# Mutating a minibinder against Rikenellaceae thioredoxin

Target, thioredoxin from Rikenellaceae: MNNFKQTISRTTPTLVDFYATWCGPCRTMHPILDRLAETLGSRVTILRYDIDDPQNAELVAEHSVRSVPTLVLYRAGRVAWRGSGVVSADHLADIIARIEKER

Starting binder: DDPNYDAEKDHMAIRVLASEFVLKAKKGALSKEDYELAYKLFKRKKKRAKRRLKNPNLSPENRETLEAMYKFLKKVLKILKKKIKEFD

The predicted pose of the binder on its target:
């Protein structure tokens, strides 16, 4: 099932994590994303893509991923926010709350 | 060997080059010569990665990253070789 296009088109925010298994900061980010998911529940969907998986090659290229981790926040099919590096769960929750209020 | 070598930067640079090629392939017809040039580029990168892996003094982190980069390049070269054969 191709979840990407269907998921990012929803009004529920989708946080996309582009990562690599060899990337130390990515390993730091994974438990942060787990805590965010616990805190927000159904308010956010989290998708994770390994940049070295050939199945993800077009997705990685289309998002112009130049560093890992790269985080992209979607709502209703549009990029609402993008960042690189480690970001705290509280910071991400604040961004998501702002996006929820904009519409 | 190089105390300033950063395998993560090296791997990410390779990933960026691969992504640029993927975008060009998606947007327009690439010639056989374009695929052959990409093949030579990535083959040179793979040979360099293999030589670096012979260094017994690599940090565990650099070794892990170089091994991932080498495996990625092997997959890329296999794909490119198939594409080049499709022109024959």
């Amino acid at each position: 099932m191709n979840n990407f296009k269907q998921t990012i088109s929803r009004t529920t925010p989708t946080l996309v994590d582009f990562y690599a298994t060899w990337c130390g900061p990515c390993r730091t980010m994974h438990p942060i994303l787990d805590r965010l998911a616990e805190t927000l529940g159904s308010r956010v969907t989290i998708l994770r893509y390994d940049i070295d998986d050939p199945q993800n090659a077009e997705l990685v290229a289309e998002h112009s991923v130049r560093s890992v981790p790269t985080l992209v926040l979607y709502r209703a099919g549009r990029v609402a926010w993008r960042g690189s590096g480690v970001v705290s769960a509280d910071h991400l929750a604040d961004i998501i709350a702002r996006i929820e209020k904009e519409r | 060997d190089d105390p300033n070598y950063d395998a993560e930067k090296d791997h990410m640079a390779i990933r960026v080059l691969a992504s640029e090629f993927v975008l060009k392939a998606k947007k327009g017809a690439l010639s056989k010569e374009d695929y052959e040039l990409a093949y030579k580029l990535f083959k040179r990168k793979k040979k360099r990665a293999k030589r670096r892996l012979k260094n017994p003094n690599l940090s565990p982190e650099n070794r892990e990253t170089l091994e991932a980069m080498y495996k990625f390049l092997k997959k890329v070269l296999k794909i490119l070789k198939k594409k080049i054969k499709e022109f024959d």

All structures and outcomes here are computed predictions, with no experimental check.

## Trial 1: M12F and S19Q

Are M12F and S19Q together predicted to strengthen or weaken binding?

Result: Predicted to weaken it greatly, so the starting binder remains the reference, the best design so far. In helix 1, M12 nestles among target loop residues W22, I51, R66, S67 and V68, while S19 touches the target's A61. The variant has no reliable placement, and neither mutation can be blamed alone.

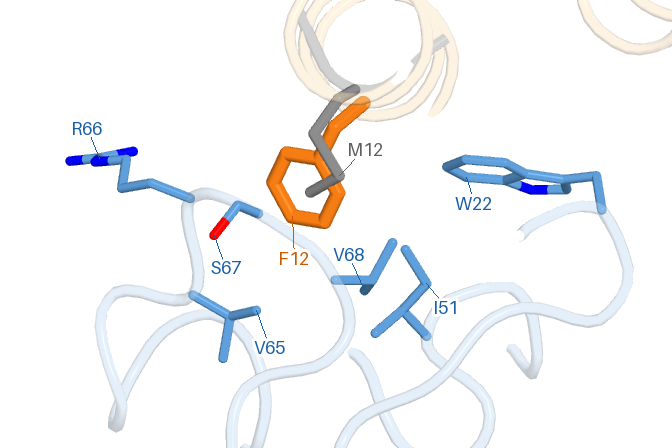
M12F near target W22, I51 and V65 to V68, with the old side chain gray, the new one orange and target residues blue. Here and below, any dashes link polar atoms that lie close in one sampled model; the discussion ignores those that don't recur across predictions.

## Trial 2: M12H and K26F

How would you characterise the predicted outcome of M12H with K26F?

Result: Severely impaired binding, with no dependable pose. Histidine puts a polar ring in place of the flexible methionine. Phenylalanine removes the charge that lets K26, farther along helix 1, form salt bridges with target E58 and E62. Either could hurt.

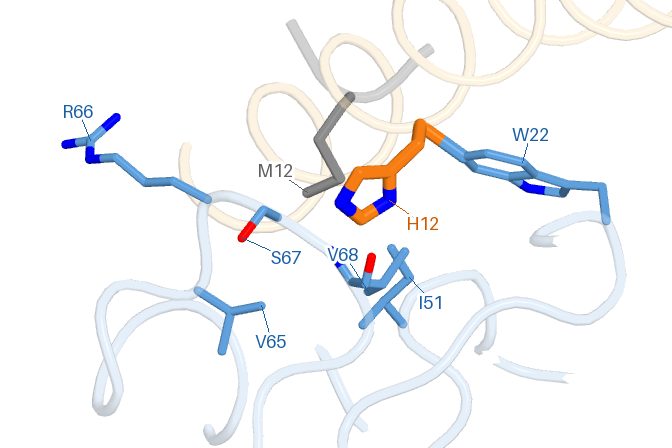
M12H beside target W22, I51 and V65 to V68.

## Trial 3: M12Y and E64Q

What happens to modelled binding if we go with M12Y and E64Q?

Result: It gets much weaker, and the binder's position becomes uncertain. E64, in helix 3, lies against target W22 and forms a salt bridge with target R27, which neutral glutamine cannot do. Tyrosine may also be too bulky for the space M12 fills.

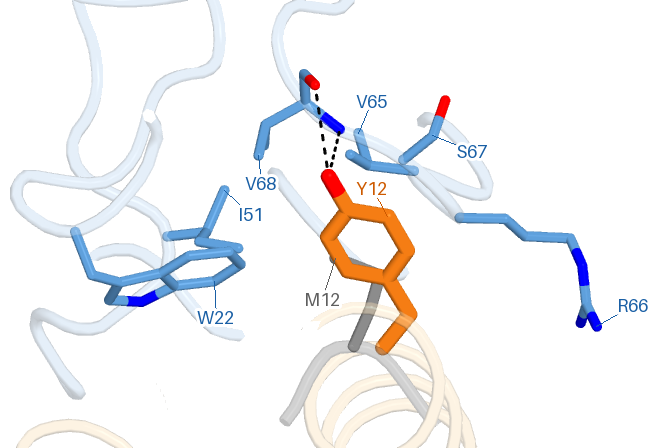
M12Y with target W22, I51 and V65 to V68.

## Trial 4: M12R and V22T

How does the M12R and V22T variant stack up against the reference on predicted binding?

Result: Far behind it, without a credible pose. Arginine brings positive charge close to target R66, and threonine adds a hydroxyl where the binder's V22 meets target E58 and A61. All these losses share a replaced M12, suggesting that methionine matters, though each includes a second mutation.

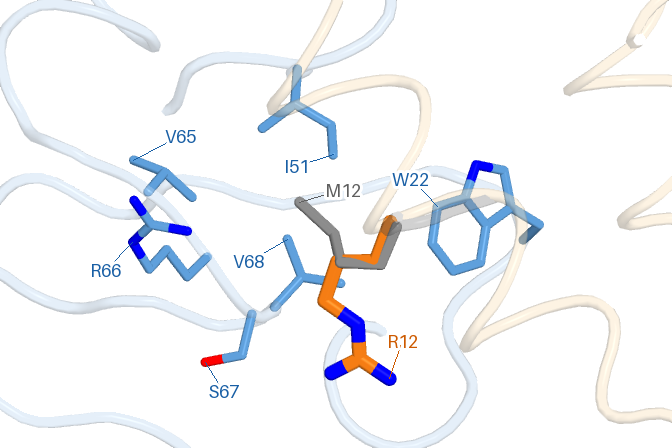
M12R, laid onto the earlier design's pose, near target W22, I51 and R66.

## Trial 5: E8D and L23F

What do E8D and L23F do to predicted affinity?

Result: They lower it sharply, leaving the docking unresolved. At opposite ends of the helix 1 contact surface, E8 rests against target W22 and L23 against target A61. Aspartate shortens the reach of one and phenylalanine enlarges the other, but their effects cannot be separated here.

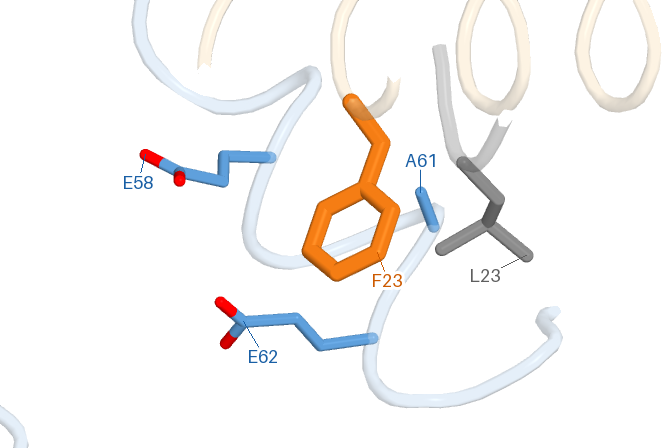
L23F beside target E58, A61 and E62.

## Trial 6: H11L

Relative to the reference, is the H11L variant predicted to bind more tightly or more loosely?

Result: Much more loosely, with no trustworthy pose. H11, in helix 1, leans on target W22 and hydrogen-bonds to both W22 and D52. Leucine offers nonpolar surface but cannot make those side-chain bonds, which probably explains some of the loss.

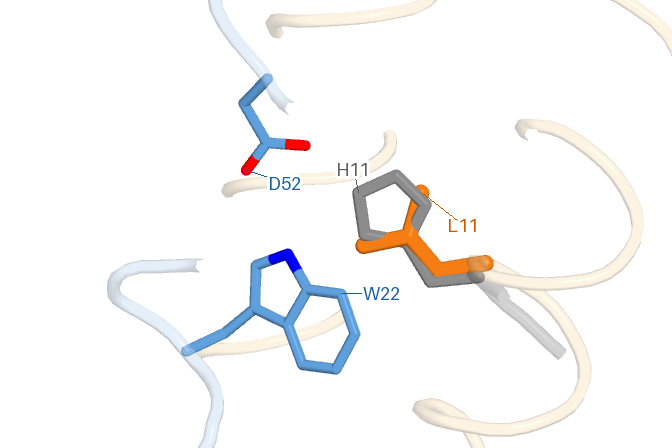
H11L with target W22 and D52.

## Trial 7: H11N

Is H11N predicted to strengthen or weaken binding?

Result: Predicted to weaken it, and the pose is again uncertain. Asparagine can form hydrogen bonds, but it is shorter than histidine and has no ring to set against target W22. Position 11 seems to need histidine's shape as well as its polarity.

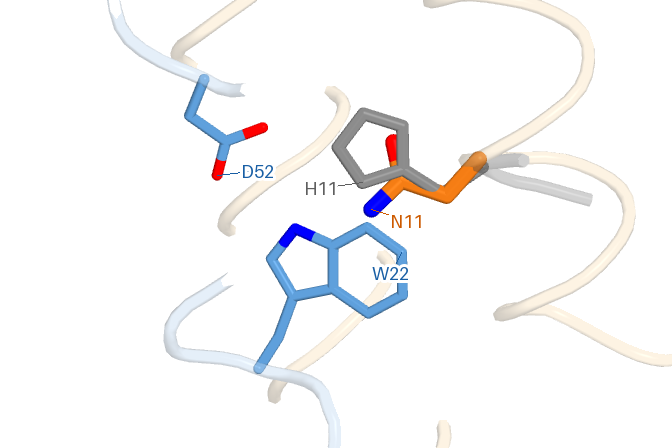
H11N with target W22 and D52.

## Trial 8: S19Y and K26I

How would you describe the computed outcome of S19Y with K26I?

Result: Badly impaired binding, with no settled placement. Tyrosine puts a large ring where serine sits against target A61, and isoleucine gives up the salt bridges to target E58 and E62. Crowding, lost polar contacts or both could be responsible.

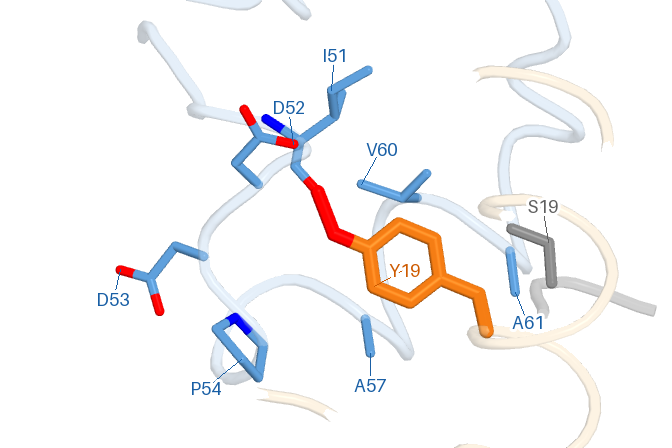
S19Y near target I51, A57, V60 and A61.

## Trial 9: K26Q

What happens to predicted binding if we go with K26Q?

Result: It improves, and this variant becomes the reference. Lysine's salt bridges give way to a glutamine that lies against target E58 and hydrogen-bonds to E62. This acidic patch apparently accepts a neutral polar partner, although the contacts do not explain the gain.

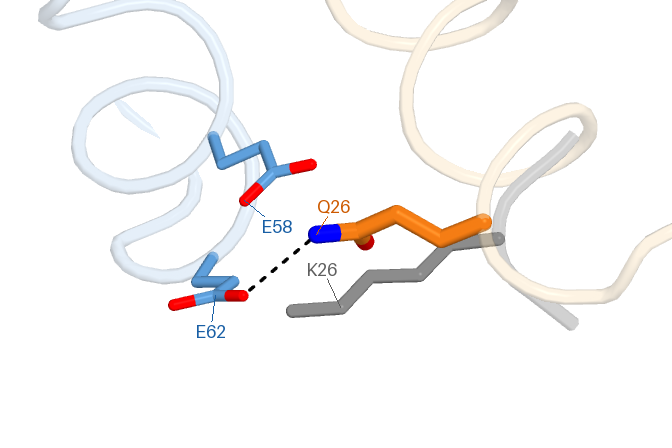
K26Q with target E58 and E62.

## Trial 10: E20Y and K75Y

How does the E20Y and K75Y variant compare with the reference on predicted binding?

Result: Far behind it, with no reliable pose. E20, in helix 1, only grazes target R66, while K75, in helix 3, rests against target P54. Both flexible, charged side chains become bulky rings, and it is unclear which change costs more.

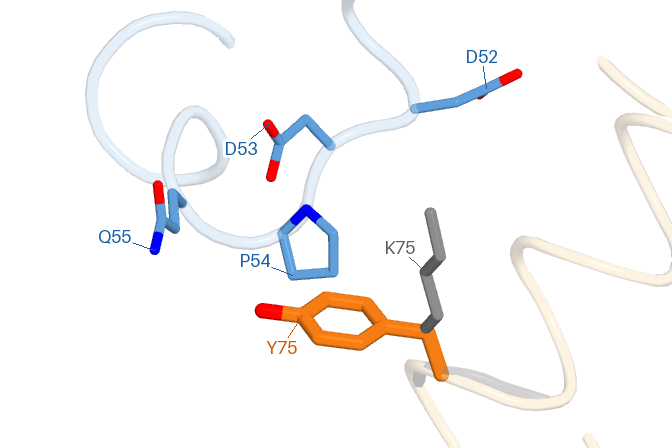
K75Y, laid onto the earlier design's pose, near target D52 to Q55.

## Trial 11: E8F and E64K

What do E8F and E64K do to modelled affinity?

Result: They lower it greatly, and no convincing complex emerges. Both glutamates touch target W22 in the reference. Lysine at 64 would turn the attraction to target R27 into repulsion, a plausible cause, though the new ring at 8 may contribute.

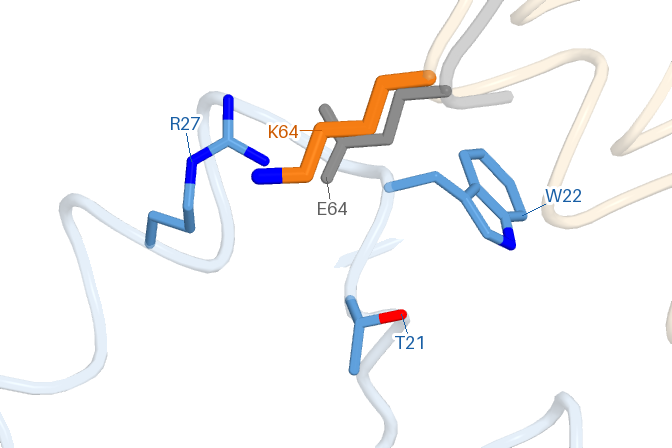
E64K near target T21, W22 and R27.

## Trial 12: L23E and F72L

Is the L23E and F72L variant predicted to be a tighter or a looser binder than the reference?

Result: Far looser, with its placement in doubt. L23 contacts target A61 and E62, so glutamate there could be repelled by E62. Leucine also removes the helix 3 ring that F72 sets against target D52.

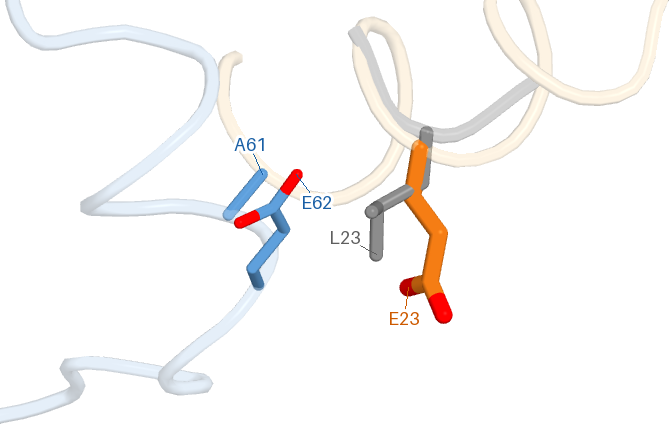
L23E beside target A61 and E62.

## Trial 13: R15N and F72Y

Are R15N and F72Y together predicted to strengthen or weaken binding?

Result: Predicted to strengthen it greatly, and both enter the reference. In helix 1, N15 keeps arginine's contact with target I51 and the hydrogen bond to its backbone, loses touch with V60, and adds a hydrogen bond to D52. Y72 lies against target D52, as phenylalanine does.

Elsewhere, the binder's S19 gains contact with target A57 and V60, and its E20 forms a salt bridge with R66. Its V22 leaves target E58 and A61, and its Q26 loses the bond to E62. The shorter asparagine may let the helix settle differently, but neither mutation is tested alone.

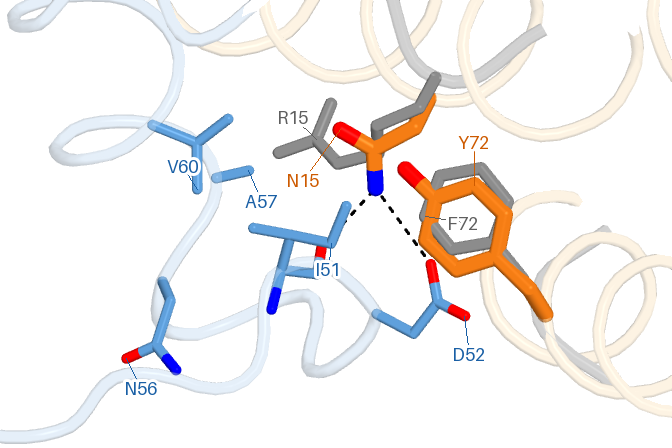
R15N and F72Y with target I51, D52, A57 and V60.

## Trial 14: L23F

How would you characterise the predicted outcome of L23F alone?

Result: Severely impaired binding. L23 touches target E58, A61 and E62 in the reference, whereas F23 finds no lasting partner. The binder shifts, losing the salt bridge from its E20 to target R66 and the contact from its Q26 to target E58. A rigid ring probably fits poorly against this target helix.

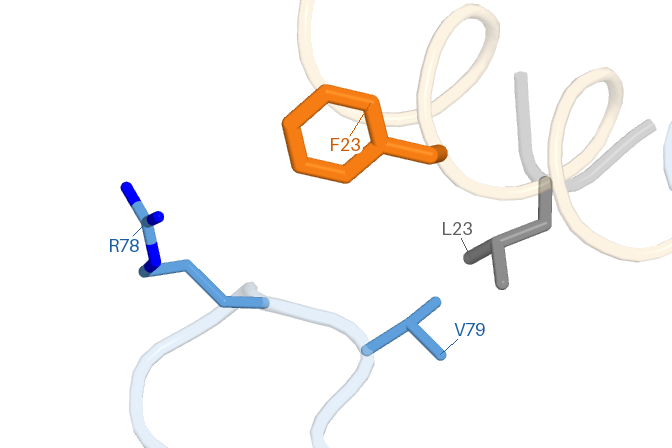
L23F, with the old binder laid onto the new pose, near target R78 and V79.

## Trial 15: T65W and Y72Q

What happens to computed binding if we go with T65W and Y72Q?

Result: It gets much weaker, with no dependable pose. In helix 3, the small T65 sits against target W22, where tryptophan may not fit. Glutamine meanwhile removes the ring beside target D52. Either could explain the loss.

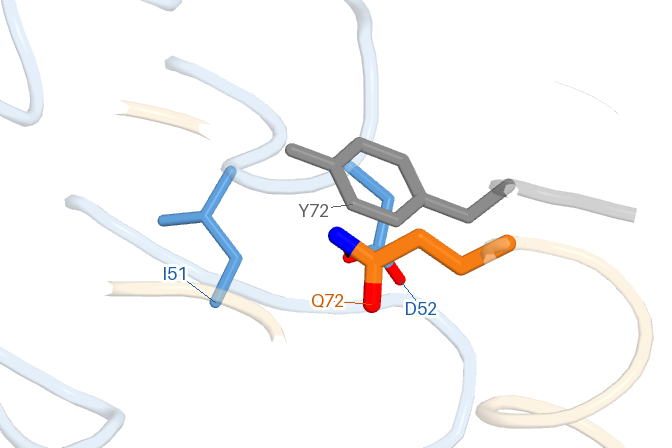
Y72Q near target I51 and D52.

## Trial 16: E8R and S19Q

How does the E8R and S19Q variant stack up against the reference on predicted binding?

Result: Ahead of it, so both mutations are kept. R8 touches target W22, as glutamate does. Q19 retains serine's contacts with target V60 and A61, drops A57, and reaches the backbone of V65 with a new hydrogen bond. The binder's V22 regains target E58 and A61, and its Q26 bonds to E62 again, while its E20 loses the salt bridge to R66.

The backbone bond may help, but the credit belongs to the pair. S19Q also appears in trial 1, which points toward M12F as the problem there, although the surrounding sequence differs.

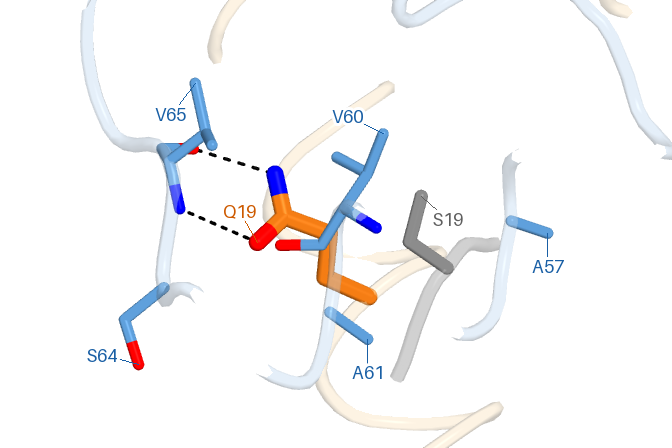
S19Q with target A57, V60, A61, S64 and V65.

## Trial 17: L23R and I79V

What do L23R and I79V do to predicted affinity?

Result: Nothing meaningful, and the reference stays. R23 keeps leucine's contact with target A61 and adds a hydrogen bond to its backbone. In helix 3, shortening I79 to valine loses the steady contact with target P54. A gain and a loss may cancel, or both may be minor.

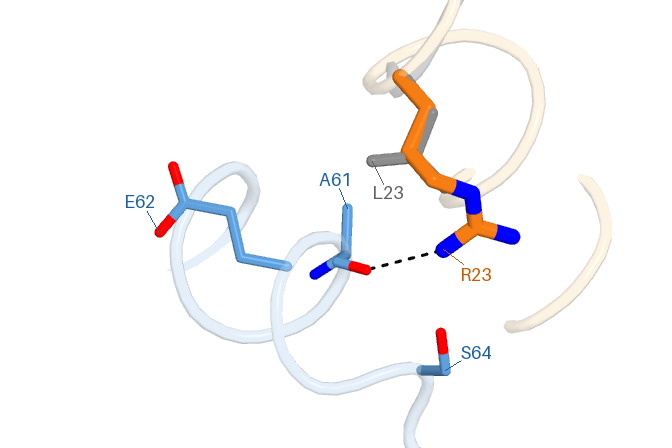
L23R beside target A61, E62 and S64.

## Trial 18: R8K and Q26K

Relative to the reference, is the R8K and Q26K variant predicted to bind more tightly or more loosely?

Result: Neither; it roughly matches, and the reference is retained. K8 touches target W22 as arginine does. K26 replaces glutamine's E58 contact and E62 hydrogen bond with a salt bridge to target E62. Glutamine's advantage in trial 9 may therefore depend on the surrounding sequence.

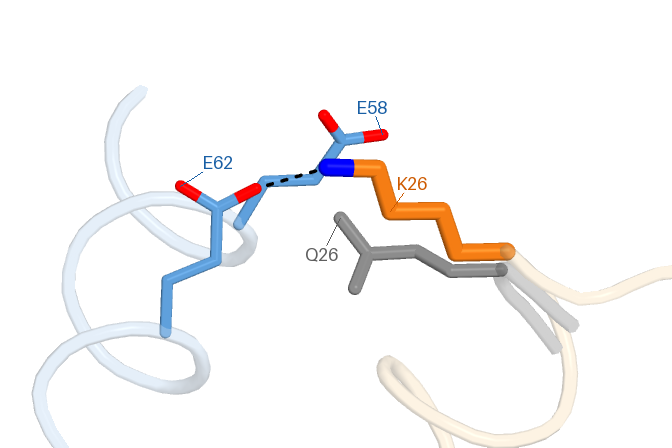
Q26K with target E58 and E62.

## The best design

The best design comes from trial 16. It carries E8R, R15N, S19Q, K26Q and F72Y, has a confidently modelled interface, and is predicted to bind far better than the starting binder.

Final sequence: DDPNYDARKDHMAINVLAQEFVLKAQKGALSKEDYELAYKLFKRKKKRAKRRLKNPNLSPENRETLEAMYKYLKKVLKILKKKIKEFD

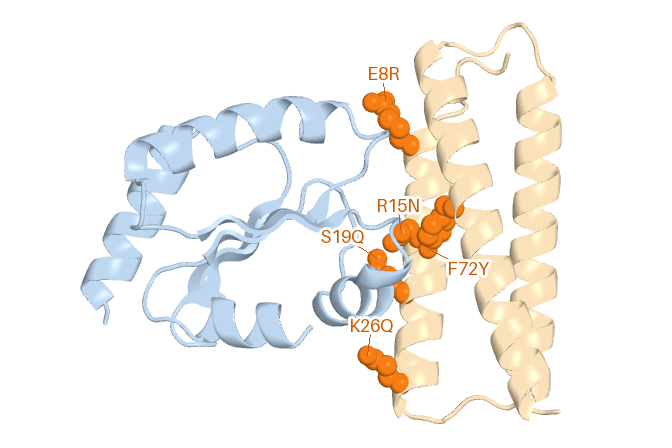
The final complex, with the target pale blue, the binder pale orange and side chains that differ from the start as orange spheres.

## What this target wants from a binder

Around target W22, the predictions favor histidine at binder position 11, which also bonds to D52, and flexible methionine at 12, which also reaches I51 and R66 to V68. Arginine or lysine suits position 8. The small T65 and A68 complete this patch, with acidic E64 facing target R27.

Near target I51 and D52, they favor asparagine at 15 paired with tyrosine at 72. The binder's V16 meets target R66, and its K75 and I79 rest against P54.

Along the target helix from A57 to E62, they favor glutamine at 19, introduced together with R8, and retain valine at 22. Position 23 takes leucine or, alongside I79V, arginine. Position 26 suits a long polar side chain, glutamine or lysine.

The clearest things to avoid are replacing H11 and putting phenylalanine at 23, as each lowers predicted binding on its own. Paired mutations also argue, less directly, against replacing M12, removing the negative charge at 64 or the ring at 72, making 23 acidic or 26 hydrophobic, and adding bulky rings at 8, 19, 20, 65 or 75.